User: The target is bacterial thioredoxin.

Target sequence: MGNFATDVTDAAFESNVLGSDKPVLVDFWAEWCGPCRMIAPSVEAVAEEFKGRASFYKMNVDENPVVPDKFGIRGIPTLILFKGGVEQERIVGAVSREAIAKVVGKYAGTAEAAA

Starting nanobody, numbered sequentially along the chain: QVQLQESGGGLEQPGGSLRLSCATSGVDSRIYYWGWYRQAPGKQRELVATFLGDRPLKYADFVEGRFTISRDNAKNTVYLQMNGLRPEDTAVYYCHAAGEDKEEPLFPLYWGQGTQVTVSS

The two are predicted to dock like this:
């Protein structure tokens, strides 16, 4: 079991997500949310695909109420792409792996330095 | 749109009891997940207890069996019975709920305005 998308808490969000020098995708979810569980494999697959070029986290909104409120999460699943400490784009509701990869790809550089 | 209204907060002595209520309203919602959260002065909001469908789902460790979440389906009301109150239970208590969106694979999230609980030291 590869865990390329890892858990993040309210306490760690500032440093891990907003403080990152890479684009960061955050998957807001809950255990009782069927659609959230349906997209989890897609998020993990995209996380593996973009390893080294973007970071991926998942935030359980039941256990971590502060960040979701701050960013106006009105429903789940929601994916937010952050770059430079700022929300760039969000996807609300369950979507395909390809849609997730397309969003991440917009912000993940293909710069030669990533080698 | 779903609206949540908390009540039942107040001032209590250590060891005392309070019963918080959260009334839910909204003609186009099907709520089946509820929670109570709290925010103490200088601290972040944290989970207290959750309820899914017709039974409690989770209690935070600090509850230590002192609080009970329950629901009255006939009145669309969720309760938090708080016994054995301690000064560290002093906080604003928020009602939380989630329901289904009929048109999208999406679960909307709702919050109330909060009710103050103060336990004297």
């Amino acid at each position: 079991m590869g865990n390329f998308a890892t858990d993040v808490t309210d306490a760690a969000f500032e440093s891990n997500v907003l403080g990152s020098d890479k684009p960061v995708l955050v998957d807001f979810w809950a255990e009782w949310c069927g659609p959230c569980r349906m997209i989890a494999p897609s998020v993990e697959a995209v996380a593996e695909e973009f390893k080294g070029r973007a970071s991926f986290y998942k935030m359980n909104v039941d256990e971590n109420p502060v960040v979701p409120d701050k960013f106006g999460i009105r429903g789940i699943p929601t994916l937010i792409l952050f770059k430079g400490g700022v929300e760039q784009e969000r996807i609300v509701g369950a979507v395909s792996r390809e849609a997730i990869a397309k969003v991440v790809g917009k912000y993940a550089g293909t710069a030669e330095a990533a080698a | 749109q779903v609206q949540l209204q908390e009540s039942g907060g107040g001032l209590e002595q250590p060891g005392g009891s309070l019963r918080l209520s959260c009334a839910t309203s909204g003609v186009d919602s099907r709520i089946y997940y509820w929670g109570w959260y709290r925010q103490a002065p200088g601290k972040q909001r944290e989970l207290v207890a959750t309820f899914l469908g017709d039974r409690p789902l989770k209690y935070a460790d600090f509850v230590e069996g002192r609080f009970t979440i329950s629901r009255d389906n006939a009145k669309n009301t969720v309760y938090l019975q708080m016994n054995g109150l301690r000064p560290e239970d002093t906080a604003v208590y928020y009602c939380h709920a989630a329901g289904e969106d009929k048109e999208e694979p999406l679960f909307p999230l709702y919050w109330g305005q909060g009710t103050q609980v103060t336990v004297s030291s």

Advisor: Every structure and binding outcome here is a computed prediction, with nothing measured.

User: What does Tyr33→Gly/Leu106→His/Leu109→Phe do to the nanobody?

Advisor: It is predicted to impair binding severely. Originally, Tyr33 in CDR1 rests against target Trp32 and hydrogen-bonds to Asp62. In CDR3, Leu106 contacts target Gly75, Ile76 and Val92, while Leu109 contacts Trp32 and Arg74 through Ile76. The variant has no reliable pose, so no single substitution can be blamed. The starting design remains the baseline.

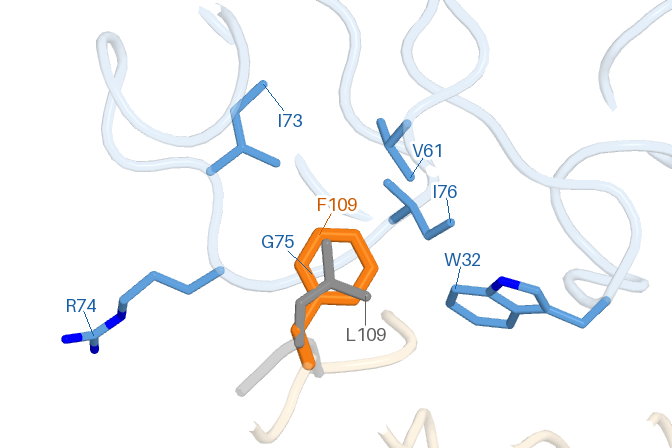
Leu109→Phe near target Trp32 and Ile73 through Ile76, with the old side chain gray, the new one orange and target residues blue. Here and below, any dashes link polar atoms that lie close in one sampled model; the text follows the consensus of the predictions, so the two can differ.

User: What about Ala98→Met?

Advisor: The calculation strongly disfavors it. Both side chains at this CDR3 position touch target Trp32, but with methionine, binder Leu109 loses its contact with that ring. The larger residue may crowd a spot suited to a small one. Alanine stays.

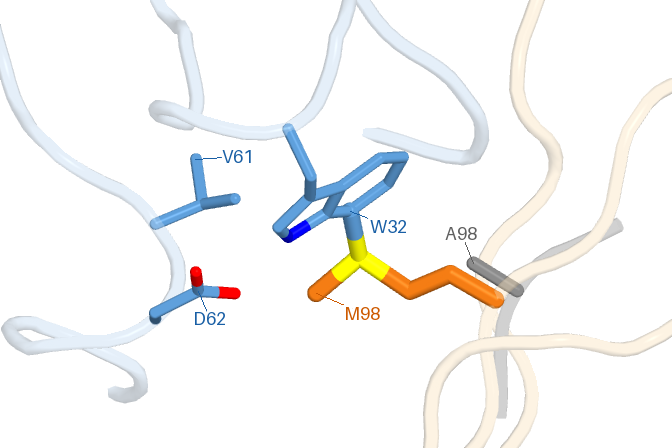
Ala98→Met beside target Trp32, Val61 and Asp62.

User: And Leu52→Pro/Pro105→Asn/Pro108→Asp?

Advisor: This variant is predicted to bind more tightly and becomes the baseline. In CDR3, Pro105 lies against target Pro35 and Ala94, whereas Asn105 makes a backbone hydrogen bond with Ala94, plausibly using the amide hydrogen that proline lacks. Pro52 in CDR2 touches target Trp32 less than leucine does, and position 108 stays peripheral. Elsewhere, binder Arg55 gains a salt bridge to Glu31 and Phe107 reaches Cys33, though Leu109 leaves Trp32. The credit belongs to the three substitutions as a set.

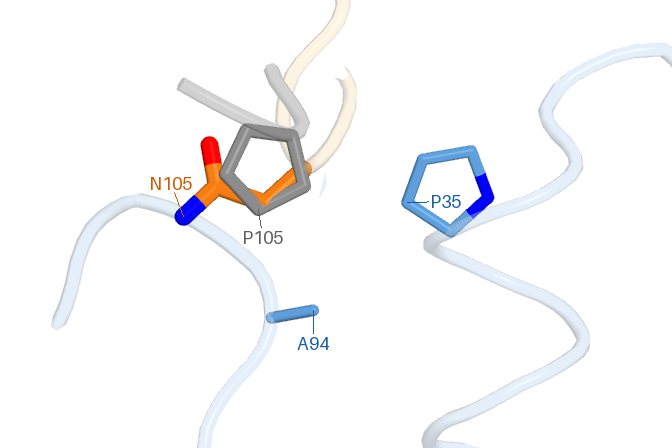
Pro105→Asn with target Pro35 and Ala94.

User: How does Tyr33→Lys fare?

Advisor: It is predicted to improve binding. Lysine keeps tyrosine's contact with target Trp32 and replaces the hydrogen bond to Asp62 with a salt bridge. Its hydrocarbon stem and charged tip seem well matched to an aromatic ring beside an acid. Binder Pro52 also settles against Trp32. Lys33 is carried forward.

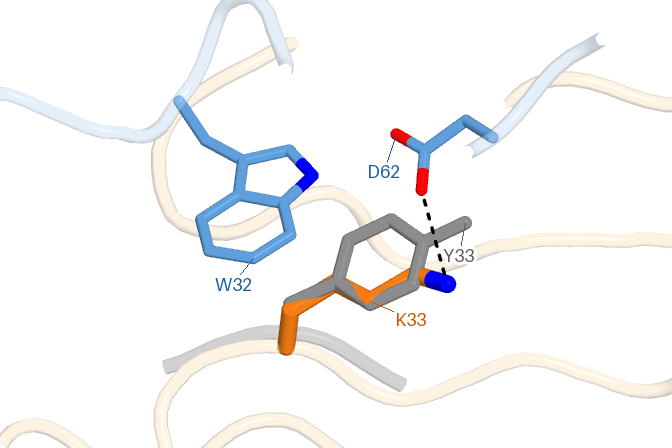
Tyr33→Lys with target Trp32 and Asp62.

User: What happens with Arg55→Asn?

Advisor: Predicted binding is much weaker. Arg55 in CDR2 lies against target Glu31 and Trp32, although it is near the like charge of target Arg37. Asparagine makes no lasting contact, and two other binder contacts vanish: Pro52 with Trp32, and the Lys58 salt bridge with Glu63. A short polar side chain probably cannot hold this loop against the target. The baseline is unchanged.

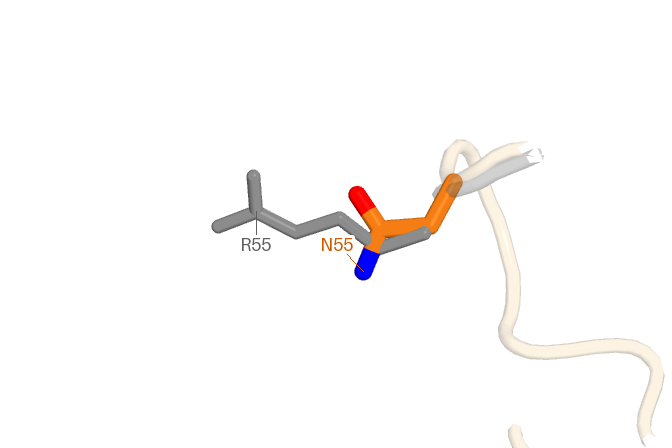
Arg55→Asn, with the old binder laid onto the new pose and no target residue near enough to draw.

User: What does Phe107→Asp do?

Advisor: The calculation disfavors it, so phenylalanine stays. Phe107 in CDR3 covers target Trp32, Cys33 and Pro35 and makes a backbone hydrogen bond with Ile76. Aspartate keeps all of this except Pro35. Binder Tyr32 and Leu109 gain interactions with Trp32, but these apparently do not offset placing a charge on a nonpolar patch.

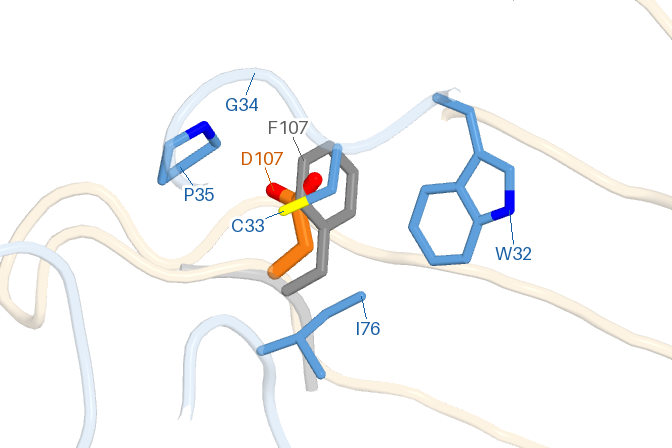
Phe107→Asp with target Trp32 through Pro35 and Ile76.

User: And Arg55→Phe?

Advisor: This step is favored by the calculation, and Phe55 joins the baseline. Like arginine, phenylalanine contacts target Glu31 and Trp32, but it brings no positive charge near target Arg37. Taken with the asparagine result, this suggests that the position needs enough bulk to reach the target, preferably uncharged.

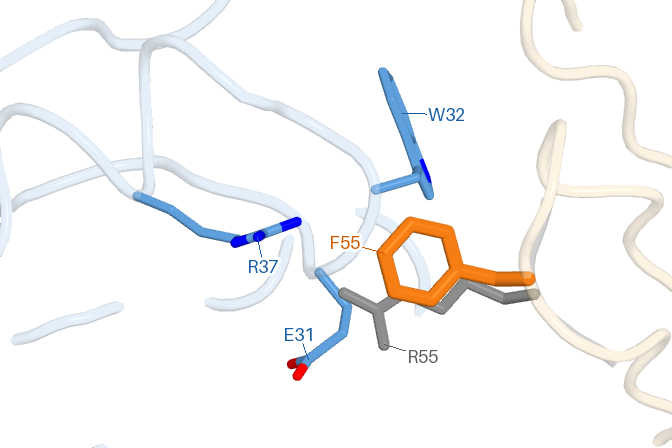
Arg55→Phe with target Glu31, Trp32 and Arg37.

User: What about Lys33→Arg?

Advisor: The variant is predicted to bind more weakly. Arginine still touches target Trp32, but the salt bridge to Asp62 is gone. Positive charge alone seems insufficient, perhaps because arginine's longer, flatter end sits poorly against the acid. Lysine is retained.

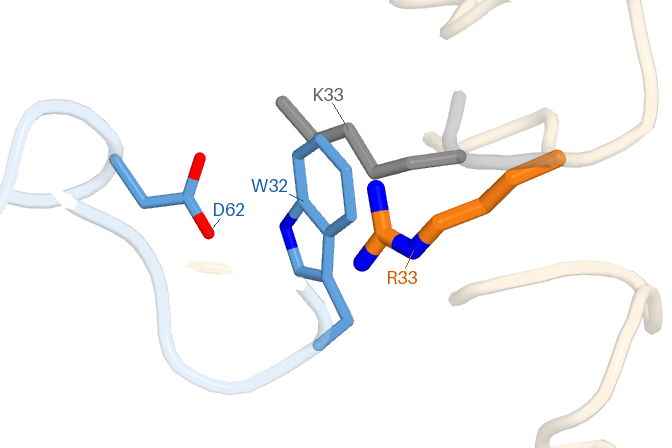
Lys33→Arg with target Trp32 and Asp62.

User: How does Phe107→His do?

Advisor: It is predicted to impair binding sharply and is not kept. Histidine preserves the contacts with target Trp32, Cys33 and Pro35 and the backbone bond to Ile76, and binder Leu109 even regains Trp32. Greater polarity may be the cost, but the contacts do not explain why it fares worse than aspartate.

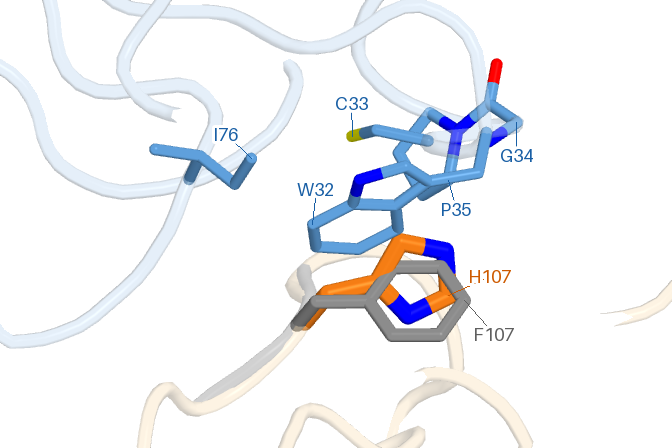
Phe107→His with target Trp32 through Pro35 and Ile76.

User: And Asn105→His?

Advisor: Predicted binding is essentially unchanged. Both residues touch target Ala94 and hydrogen-bond to it through the backbone, which may explain why the swap is tolerated. Binder Leu106 loses contact with Val92 at no evident cost. The baseline keeps Asn105.

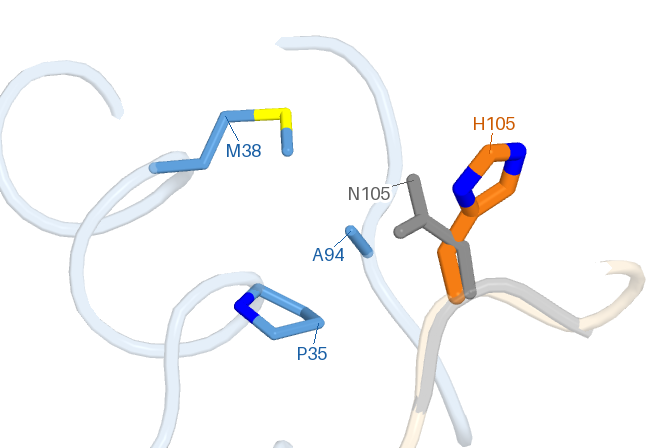
Asn105→His with target Pro35, Met38 and Ala94.

User: What comes of Phe55→Leu/Asn105→Asp/Leu109→Gln?

Advisor: The combination is heavily disfavored by the calculation. It alters three binder anchors: Phe55 on target Glu31 and Trp32, Asn105 on Ala94, and Leu109 on Arg74 through Ile76. No dependable pose emerges, so the new contacts and each substitution's share are unknown. None is carried forward.

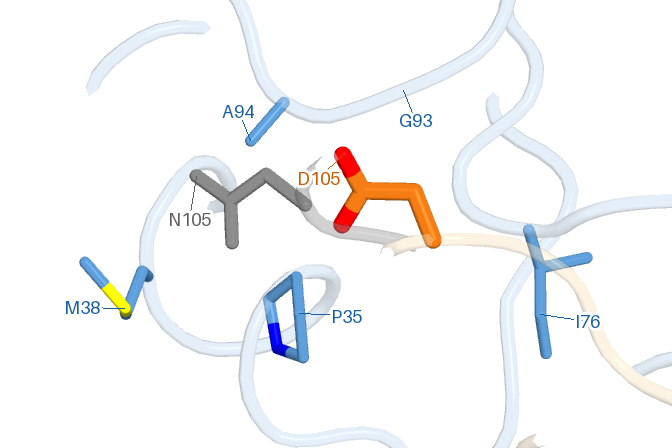
Asn105→Asp with target Pro35, Met38, Ile76, Gly93 and Ala94.

User: What about Asp108→Leu?

Advisor: The calculation is about neutral on it. Either residue only grazes target Arg74 and Gly75, though with leucine, binder Leu109 loses its Gly75 contact. Since an acid and a hydrophobe fare alike, this side chain probably contributes little. Asp108 remains.

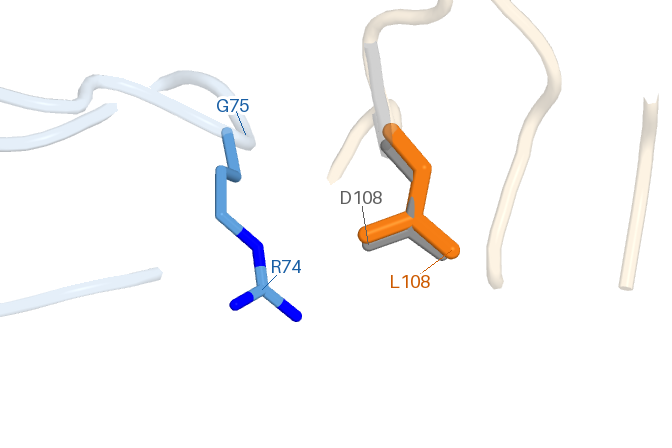
Asp108→Leu with target Arg74 and Gly75.

User: And Phe107→Ile/Asp108→Gln/Leu109→Trp?

Advisor: This variant is predicted to bind far more weakly, so the baseline holds. Ile107 keeps phenylalanine's contacts and adds one with target Ile76, Gln108 stays peripheral, and Trp109 extends leucine's reach to Val61 and Ile73. Both backbone bonds survive. Binder Tyr32 gains a hydrogen bond to target Trp32, and Tyr37 and Leu47 gain interactions with Asp62, while Phe55 leaves Glu31. The contacts neither explain the loss nor single out a substitution, and they show that touching more of the target need not help.

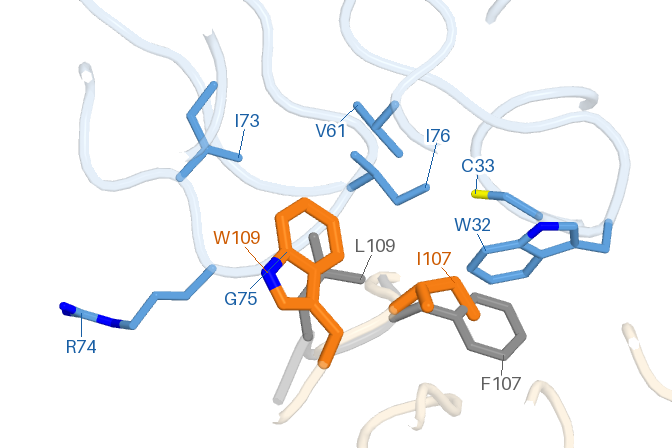
Phe107→Ile and Leu109→Trp with target Trp32, Cys33, Val61 and Ile73 through Ile76.

User: What does Lys58→Tyr do?

Advisor: It is predicted to impair binding greatly. Lys58 in CDR2 only brushes target Glu63 in this baseline, although the pair forms a salt bridge in some other models. Tyrosine finds no stable contact, and binder Pro52 comes off Trp32. The charge attraction may help position the loop even when contact is slight. Lysine stays.

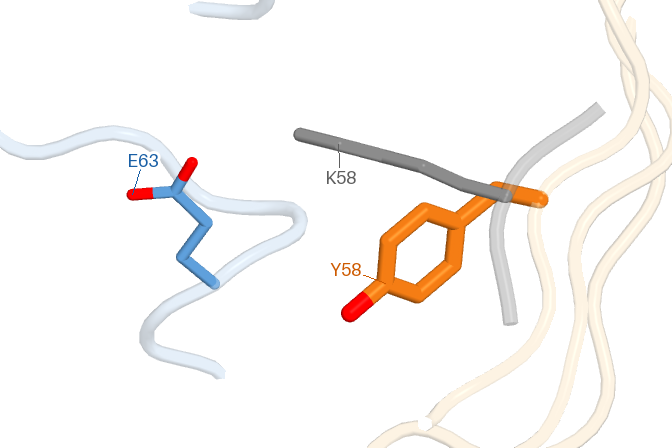
Lys58→Tyr with target Glu63.

User: How about Leu106→Gly?

Advisor: The step is disfavored by the calculation and is dropped. Leu106 lies against target Val92 and Gly93, whereas glycine only skims Pro35, Ile76 and Pro77. Removing the side chain probably sacrifices nonpolar contact and may loosen CDR3.

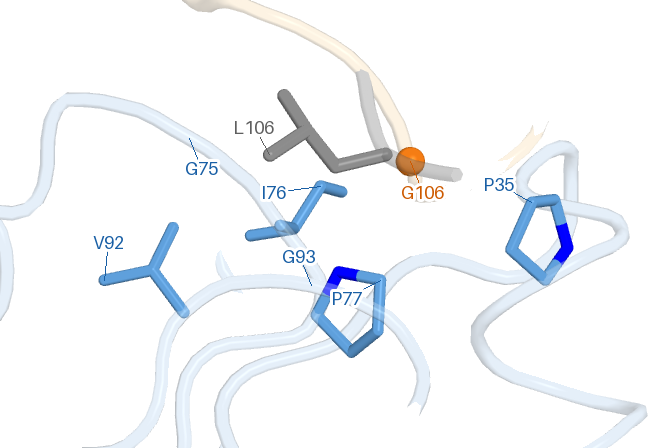
Leu106→Gly with target Pro35, Gly75 through Pro77, Val92 and Gly93.

User: And Glu104→Arg?

Advisor: The variant is predicted to bind more tightly, making it the new baseline. At this CDR3 position, glutamate lightly touches target Gly93 and Ala94, and arginine lightly touches Val92 and Gly93. No salt bridge appears, and binder Leu106 loses Val92, so the contacts do not account for the gain. A longer-range effect of reversing the charge is one possibility.

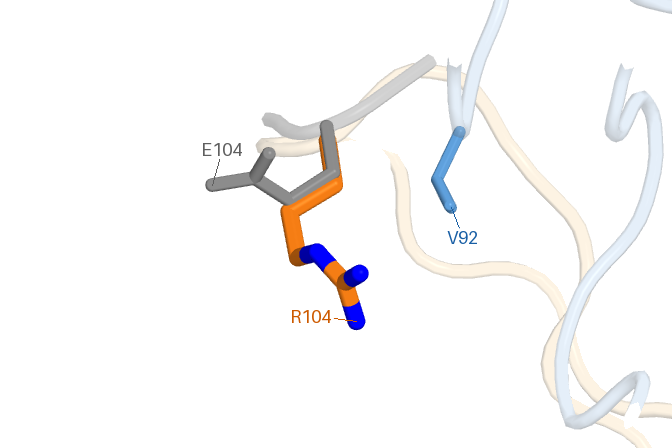
Glu104→Arg with target Val92.

User: What about Tyr32→Arg/Asn105→Arg/Leu109→Gln?

Advisor: The calculation disfavors it by a wide margin, and the baseline stands. Binder Tyr32 in CDR1 touches target Trp32, but arginine has no steady partner. Arg105 keeps its hold on Ala94 but loses Pro35. Gln109 keeps its contact and backbone bond with Arg74 but loses Gly75 and Ile76. In the framework, Trp111 leaves target Pro65, while Tyr37 gains a hydrogen bond to Asp62. Reduced nonpolar contact is a plausible cause, though no substitution is isolated.

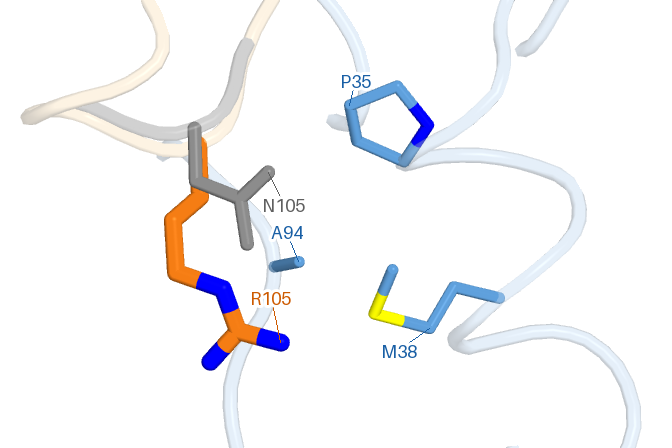
Asn105→Arg with target Pro35, Met38 and Ala94.

User: Which design comes out best overall?

Advisor: The one carrying Tyr33→Lys/Leu52→Pro/Arg55→Phe/Glu104→Arg/Pro105→Asn/Pro108→Asp. It is predicted to bind much more tightly than the starting nanobody, with a well-defined modelled interface.

Its sequence is: QVQLQESGGGLEQPGGSLRLSCATSGVDSRIYKWGWYRQAPGKQRELVATFPGDFPLKYADFVEGRFTISRDNAKNTVYLQMNGLRPEDTAVYYCHAAGEDKERNLFDLYWGQGTQVTVSS

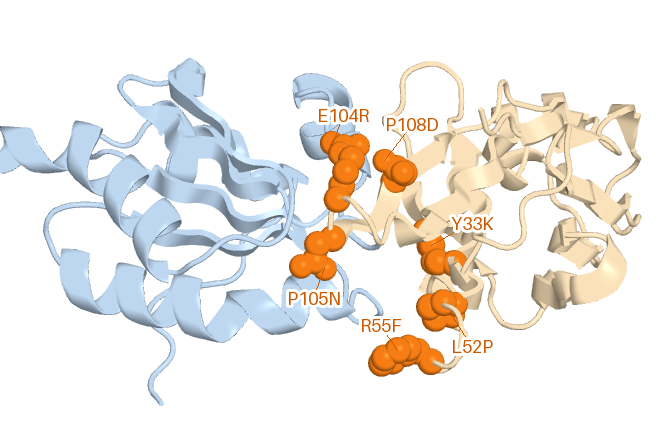
The whole final complex, with the target pale blue, the binder pale orange and side chains that differ from the start as orange spheres.

User: What does this target want from a binder?

Advisor: The predictions favor surrounding target Trp32, here with binder Tyr32, Lys33, Pro52, Phe55, Ala98 and Phe107. They prefer phenylalanine at 55 and 107, a small residue at 98, and lysines at 33 and 58 to pair with target Asp62 and Glu63.

In CDR3, the backbones of 105, 107 and 109 hydrogen-bond to target Ala94, Ile76 and Arg74. Position 105 accepts asparagine or histidine, 108 tolerates aspartate or leucine, and 104 prefers arginine to glutamate for unclear reasons. Leucine beats glycine at 106. Leu109 seems worth keeping, although its replacements all come with other substitutions. Framework Tyr37, Gln44 and Trp111 complete the interface against target Asp62, Pro65 and Val66, but are untested.

The predictions argue against polar or charged residues at 107, methionine at 98, a short polar residue at 55, and replacing the lysines with arginine at 33 or tyrosine at 58.